The starting design was a 63-residue minibinder, modelled with its two helices lying across the strands and adjoining loops of its target, a bacterial FHA domain-containing protein.

Target sequence: MAKLVQIKDGSAGVVFPIQKAKITLGRDESNDICLNDSLVSKFHAVIEITVNNAKGGVYEYILQDLESTNNTYVNDQMINLHRLSEGDRIRIGTNNFTFDDSEDQRLDETAKLHKSWIPGVYYTGPK

Starting design: SEEEDLEILDLYGRLIDQREREYPELKRNFGSSGDERRFLARLRRLQRRYRKLERKIRRARQQ

Modelled complex:
Amino acid sequence: MAKLVQIKDGSAGVVFPIQKAKITLGRDESNDICLNDSLVSKFHAVIEITVNNAKGGVYEYILQDLESTNNTYVNDQMINLHRLSEGDRIRIGTNNFTFDDSEDQRLDETAKLHKSWIPGVYYTGPK
Amino acid sequence: SEEEDLEILDLYGRLIDQREREYPELKRNFGSSGDERRFLARLRRLQRRYRKLERKIRRARQQ
């Protein structure tokens, strides 16, 4: 499963696995990723997993801004809707993340199953 | 470009389809009319953006 890697002061911080079909981001505590930041809207953005049948049913991760006050940026560009690719840099308020899909791509597809990849156990640094 | 617009149109379409598939089950589990109202408002916004972009592409092709 893909994950968001928080970037703080140029270093990796908290890792947020994308464990559900929808992962919400915002200042409100009901979001899956709660951002304690006054520049972040209560319900700011969502990442959704969708199927692209034109590409043979592959799963894609779609970032959608929920009409936030201060917008959502990917690679320094404001977006309303964006298909995430490995290495994309996401900014929401003062929070910076990198979209990382490399672990799923590096698993042996025949042997990778749930023992090797349990989303939510990846914390790569201090928060 | 038209190629970028077509990709975005496809993304909107897939999200709309997903929301429409989700709605019947979510409707049974909404705790309040506010949650349903918010869901539907977000769906309507996706549909509006889809149609706006669709019209943009259509007009560009007619010129």
């Amino acid at each position: 499963m893909a994950k968001l890697v928080q970037i703080k002061d140029g270093s990796a911080g908290v890792v947020f696995p994308i464990q559900k079909a929808k992962i919400t981001l915002g200042r409100d505590e009901s979001n899956d990723i709660c951002l304690n930041d006054s520049l972040v809207s209560k319900f700011h953005a969502v990442i959704e997993i969708t199927v692209n049948n034109a590409k043979g049913g592959v799963y894609e991760y779609i970032l959608q801004d929920l009409e936030s006050t201060n917008n959502t940026y990917v690679n320094d560009q404001m977006i309303n809707l964006h298909r995430l690719s490995e290495g994309d840099r996401i900014r929401i308020g003062t929070n910076n993340f990198t979209f990382d899909d490399s672990e799923d791509q590096r698993l042996d597809e025949t042997a990778k199953l749930h023992k090797s990849w349990i989303p939510g156990v990846y914390y790569t640094g201090p928060k | 470009s038209e190629e970028e617009d077509l990709e975005i149109l496809d993304l909107y379409g897939r999200l709309i389809d997903q929301r429409e598939r989700e709605y019947p089950e979510l409707k049974r589990n909404f705790g309040s009319s506010g949650d349903e109202r918010r869901f539907l408002a977000r769906l309507r916004r996706l549909q509006r953006r889809y149609r706006k972009l669709e019209r943009k592409i259509r007009r560009a092709r007619q010129q």

Helix 1 rested against the target's I62 and L81, with salt bridges on either side, while helix 2 reached the target's loop residues E67 and N80. All structures and outcomes here were inferred from structure prediction, and none was measured.

The first round made D10F in helix 1, where the aspartate had no lasting contact with the target. Relative to the parent sequence, meaning the best design so far, the change seemed to leave predicted complex formation unaffected. The phenylalanine only grazed target N52, and binder E22 lost its salt bridge to target K22. D10 stayed.

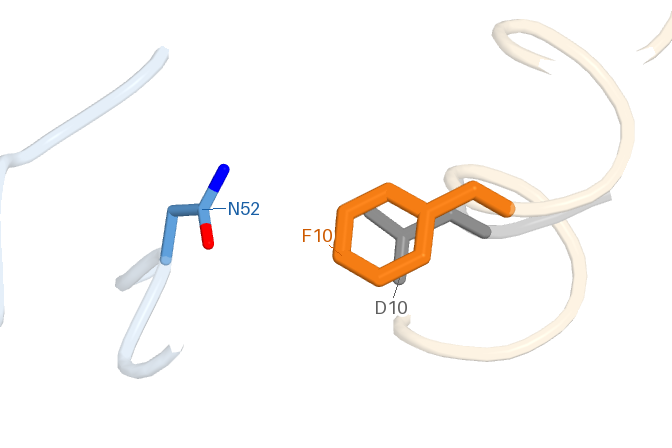
D10F beside target N52, with the old side chain in gray, the new one in orange and the target in blue. Dashes in these pictures mark polar contacts in a single prediction; only those that persist from model to model count as bonds in the text.

Next came L11I, at a helix 1 leucine that lay against target I62, L81 and R83. In the modelled complex, the variant bound more favorably than the parent sequence, and it was carried forward. Isoleucine kept the contacts with I62 and L81, so its branched shape may suit that hydrophobic patch better. Elsewhere, binder E7 gained a salt bridge to target K55 but approached the like-charged E60, and binder L15 eased off target L81.

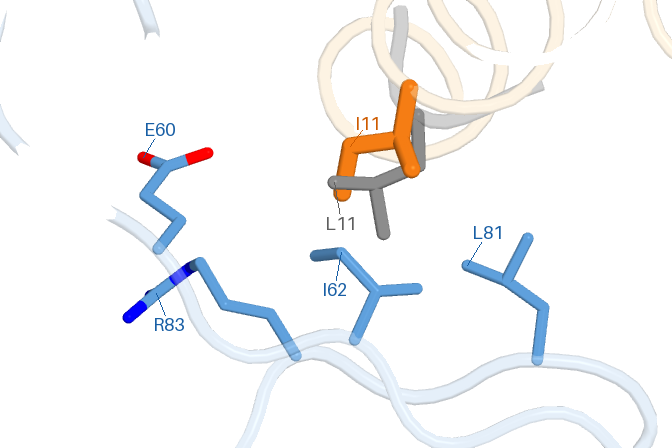
L11I with target E60, I62, L81 and R83.

A turn along the helix, L15F replaced a leucine that only brushed target E48, T50, I62, Q64 and L81. Predicted binding was unchanged, and leucine stayed. The ring settled against all of those residues, but the fuller packing brought no evident benefit.

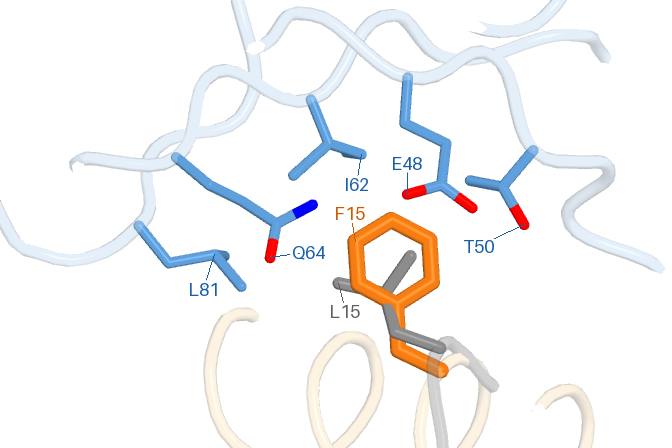
L15F with target E48, T50, I62, Q64 and L81.

R14V removed a helix 1 arginine that hydrogen-bonded to target T50, leaned on N52 and formed a salt bridge with E60. Binding held steady, according to the model. Valine lay against T50 and N52 in a shifted pose, where binder I8 met target L81 and binder D10 paired with target R83. These new contacts may have offset the lost ones. The arginine was kept.

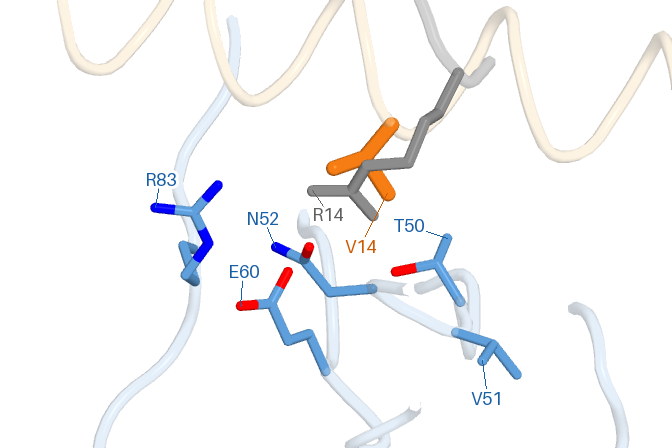
R14V with target T50, V51, N52, E60 and R83.

L15R put a charge on the binder position that loosely faced target I62, L81 and their polar neighbours. Modelled with the target, the variant appeared a far weaker binder and was dropped. It could not be placed reliably. Since leucine and phenylalanine were both tolerated, the cost may lie in partly burying a charge.

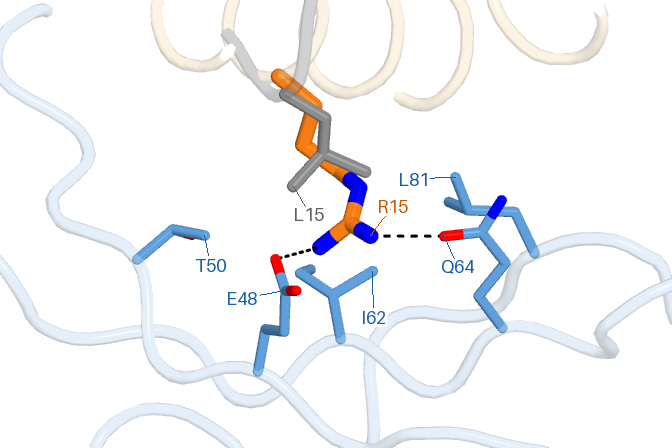
L15R with target E48, T50, I62, Q64 and L81.

I11K exchanged the isoleucine resting on target I62 and L81 for lysine. Relative to the parent sequence, it was predicted to strongly disfavor complex formation, and it was discarded. No dependable arrangement emerged, plausibly because a charged amine is poorly solvated against a hydrophobic patch.

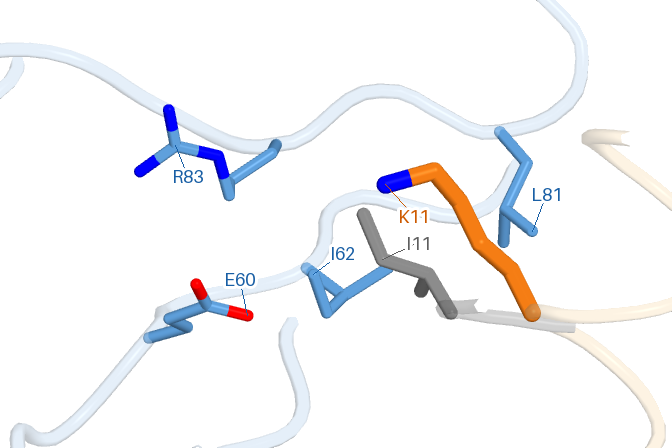
I11K with target E60, I62, L81 and R83.

R14H returned to the arginine that engaged target T50, N52 and E60. In the calculations, this variant bound far less favorably than the parent sequence, so R14 remained. The model settled on no convincing pose. Losing the salt bridge cannot be the whole explanation, because valine had lost it too; perhaps the polar ring could supply neither arginine's reach nor valine's compact packing.

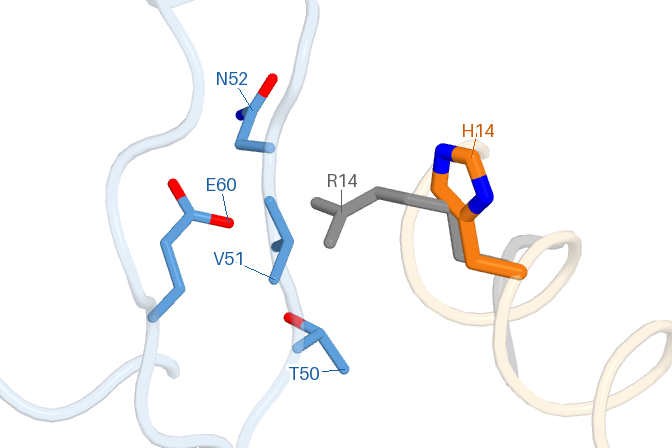
R14H with target T50, V51, N52 and E60.

I11D placed an acid where isoleucine covered target I62 and L81. Predicted binding was severely impaired, and the change was rejected. Aspartate still touched I62 and paired with target R83, but it lost L81 and sat near the negative E60, while binder E7 lost its salt bridges. Taken with the lysine result, this suggested that the site needed a nonpolar side chain.

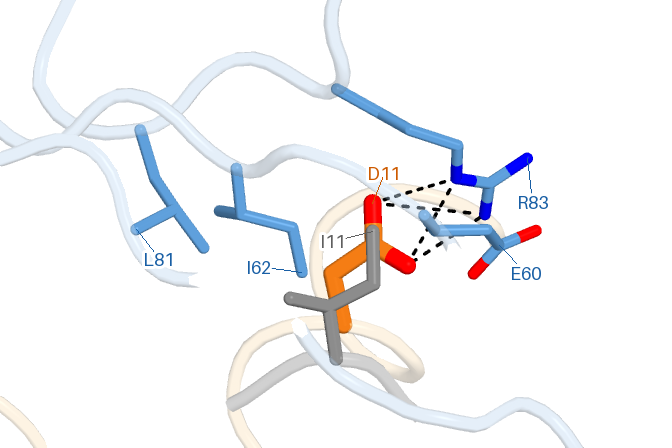
I11D with target E60, I62, L81 and R83.

On helix 2, R45I replaced an arginine that lay along target E67 and formed a salt bridge with it. Binding rose sharply in the model, and L11I/R45I became the parent sequence. Isoleucine stayed against E67 and also reached target L66, while binder L15 closed on target E48. Covering the loop leucine was probably worth more than a surface ion pair, which must compete with water.

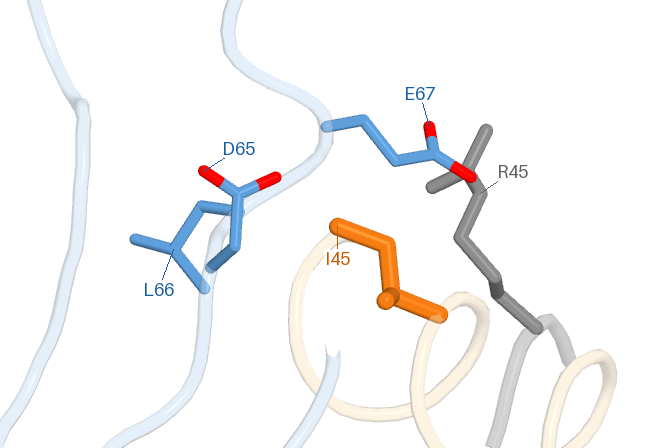
R45I with target D65, L66 and E67.

R49M changed the arginine one turn further on, which formed a salt bridge with target D65 and hydrogen bonds to N80 and to the backbone of both. The modelled variant seemed a weaker binder and was not kept. Methionine still lay against N80 but made none of the polar interactions, the likely source of the loss.

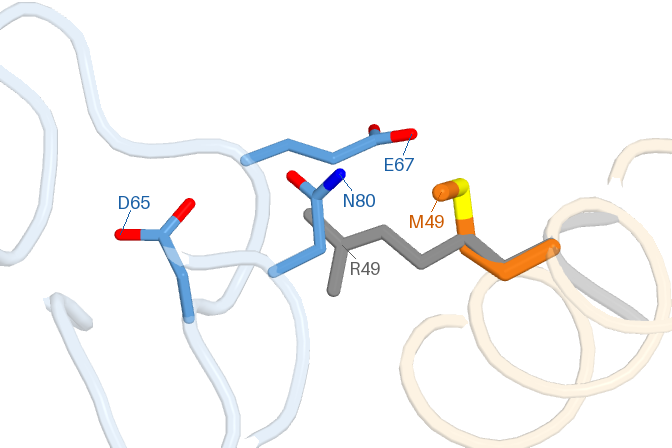
R49M with target D65, E67 and N80.

I11L restored the original leucine at the position facing target I62 and L81. Against the parent sequence, now carrying I45, it seemed to disfavor the predicted complex, so isoleucine stayed. Leucine touched the same residues, although binder R49 lost its hydrogen bond to the backbone of target N80. The preference for isoleucine thus held in both backgrounds, perhaps through a subtle difference in fit.

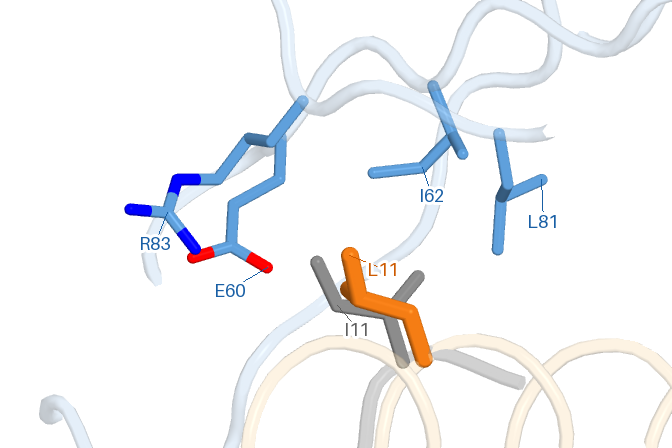
I11L with target E60, I62, L81 and R83.

Q18R lengthened a helix 1 side chain that had only skimmed target K22, I49 and T50. The variant was computed to bind more favorably, making L11I/Q18R/R45I the parent sequence. Arginine lay along target E48, formed a salt bridge with it and hydrogen-bonded to the backbone of I49, while binder I8 came onto target L81. Its reach and charge probably let it engage groups that glutamine could not.

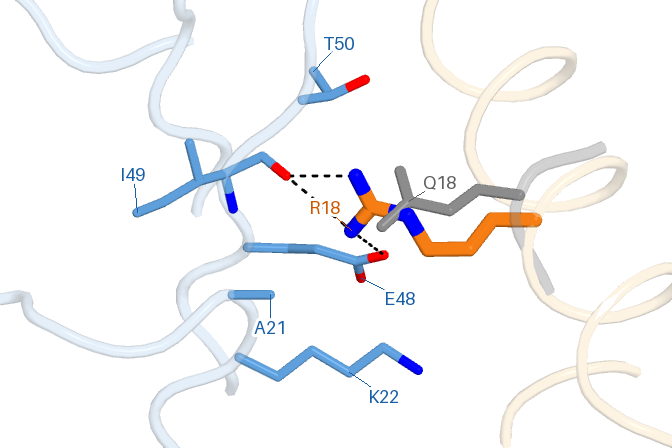
Q18R with target A21, K22, E48, I49 and T50.

S33A altered a helix 2 serine that made no persistent contact with the target. In terms of predicted binding, the variant was unchanged. Alanine did not engage the target either, and serine was retained.

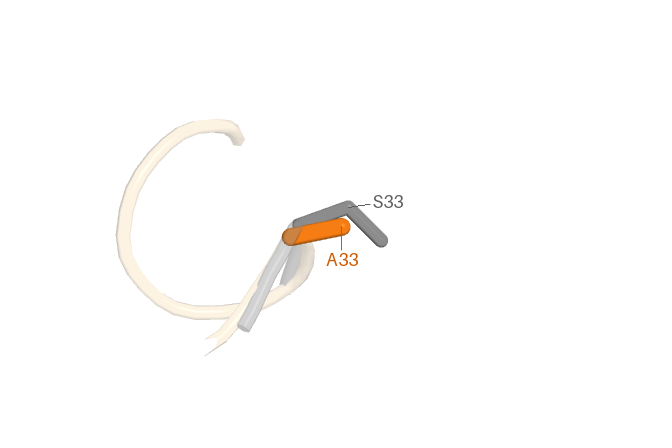
S33A, with no target residue near enough to draw.

K27I changed a lysine in the binder's connecting loop, also clear of the target. Modelled binding held level. Isoleucine found nothing on the target to rest against, which probably explains the indifference, and K27 stayed.

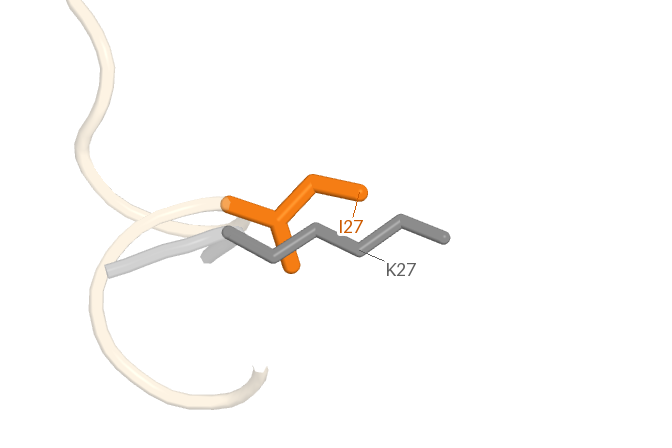
K27I, with no target residue within drawing range.

E22D shortened the helix 1 glutamate that paired with target K22. In the modelled complex, the variant seemed no different as a binder. Aspartate lost the salt bridge, suggesting that this peripheral pair contributed little. The parent sequence kept E22.

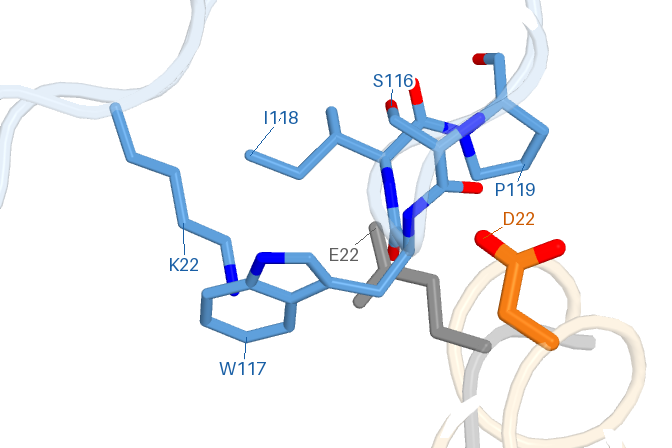
E22D with target K22, S116, W117, I118 and P119.

R42F replaced a helix 2 arginine that leaned on target L66. Relative to the parent sequence, predicted complex formation appeared unaffected, and the change was not adopted. Phenylalanine touched target F43 as well as L66; the contacts did not explain why this brought no gain.

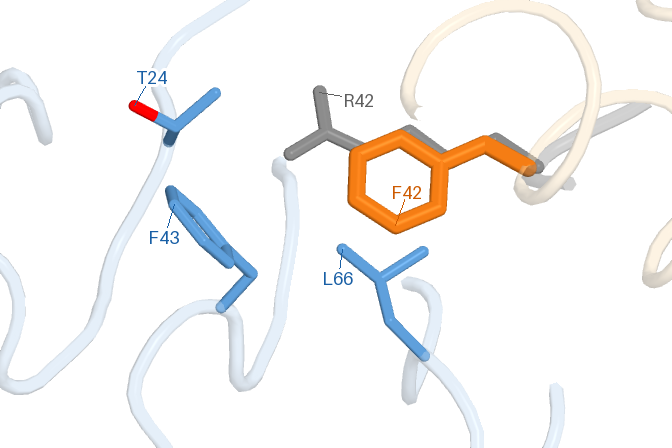
R42F with target T24, F43 and L66.

R28G removed the side chain of a binder loop arginine that had no stable contact with the target. The variant bound more favorably than the parent sequence in the model and was kept. Glycine made no contact either, so the interface offered no explanation. Its backbone freedom might have eased the turn between the helices.

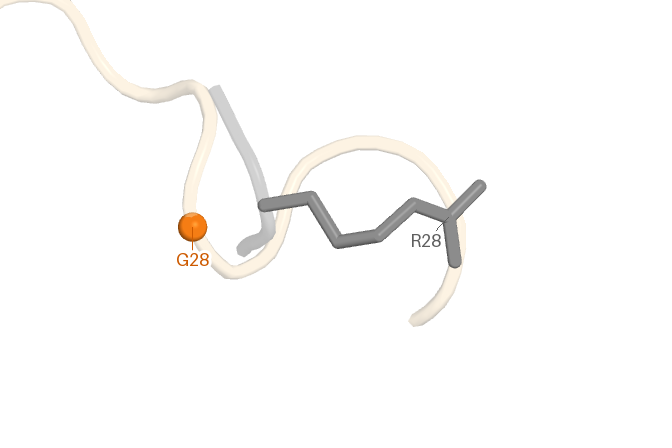
R28G, with no target residue close enough to show.

The best design of the series was L11I/Q18R/R28G/R45I, which had a confidently modelled interface and was predicted to bind far better than the start.

Final sequence: SEEEDLEILDIYGRLIDRREREYPELKGNFGSSGDERRFLARLRILQRRYRKLERKIRRARQQ

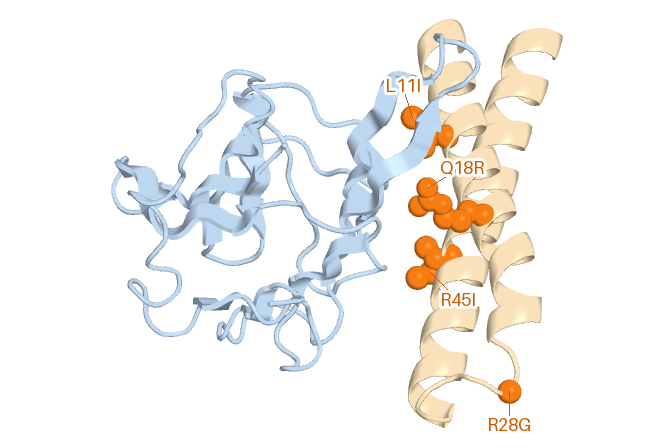
The whole final complex, with the target in pale blue, the binder in pale orange and the side chains that differ from the start as orange spheres.

For this target, the predictions favored hydrophobic contacts from both helices, bordered by long polar side chains. Binder position 11 did best with isoleucine over target I62 and L81, position 15 accepted leucine or phenylalanine, and position 45 much preferred isoleucine to arginine beside target L66. Arginine was favored at binder positions 18 and 49, where it could combine a salt bridge, to target E48 or D65 respectively, with hydrogen bonding to the backbone. Position 14 took arginine, or valine with a shift in pose.

The predictions argued against either charge at binder position 11, arginine at 15, histidine at 14 and methionine at 49. Extra aromatic bulk at 10, 15 or 42 earned nothing, so the kind of side chain at each key position appeared to matter more than simply adding contacts.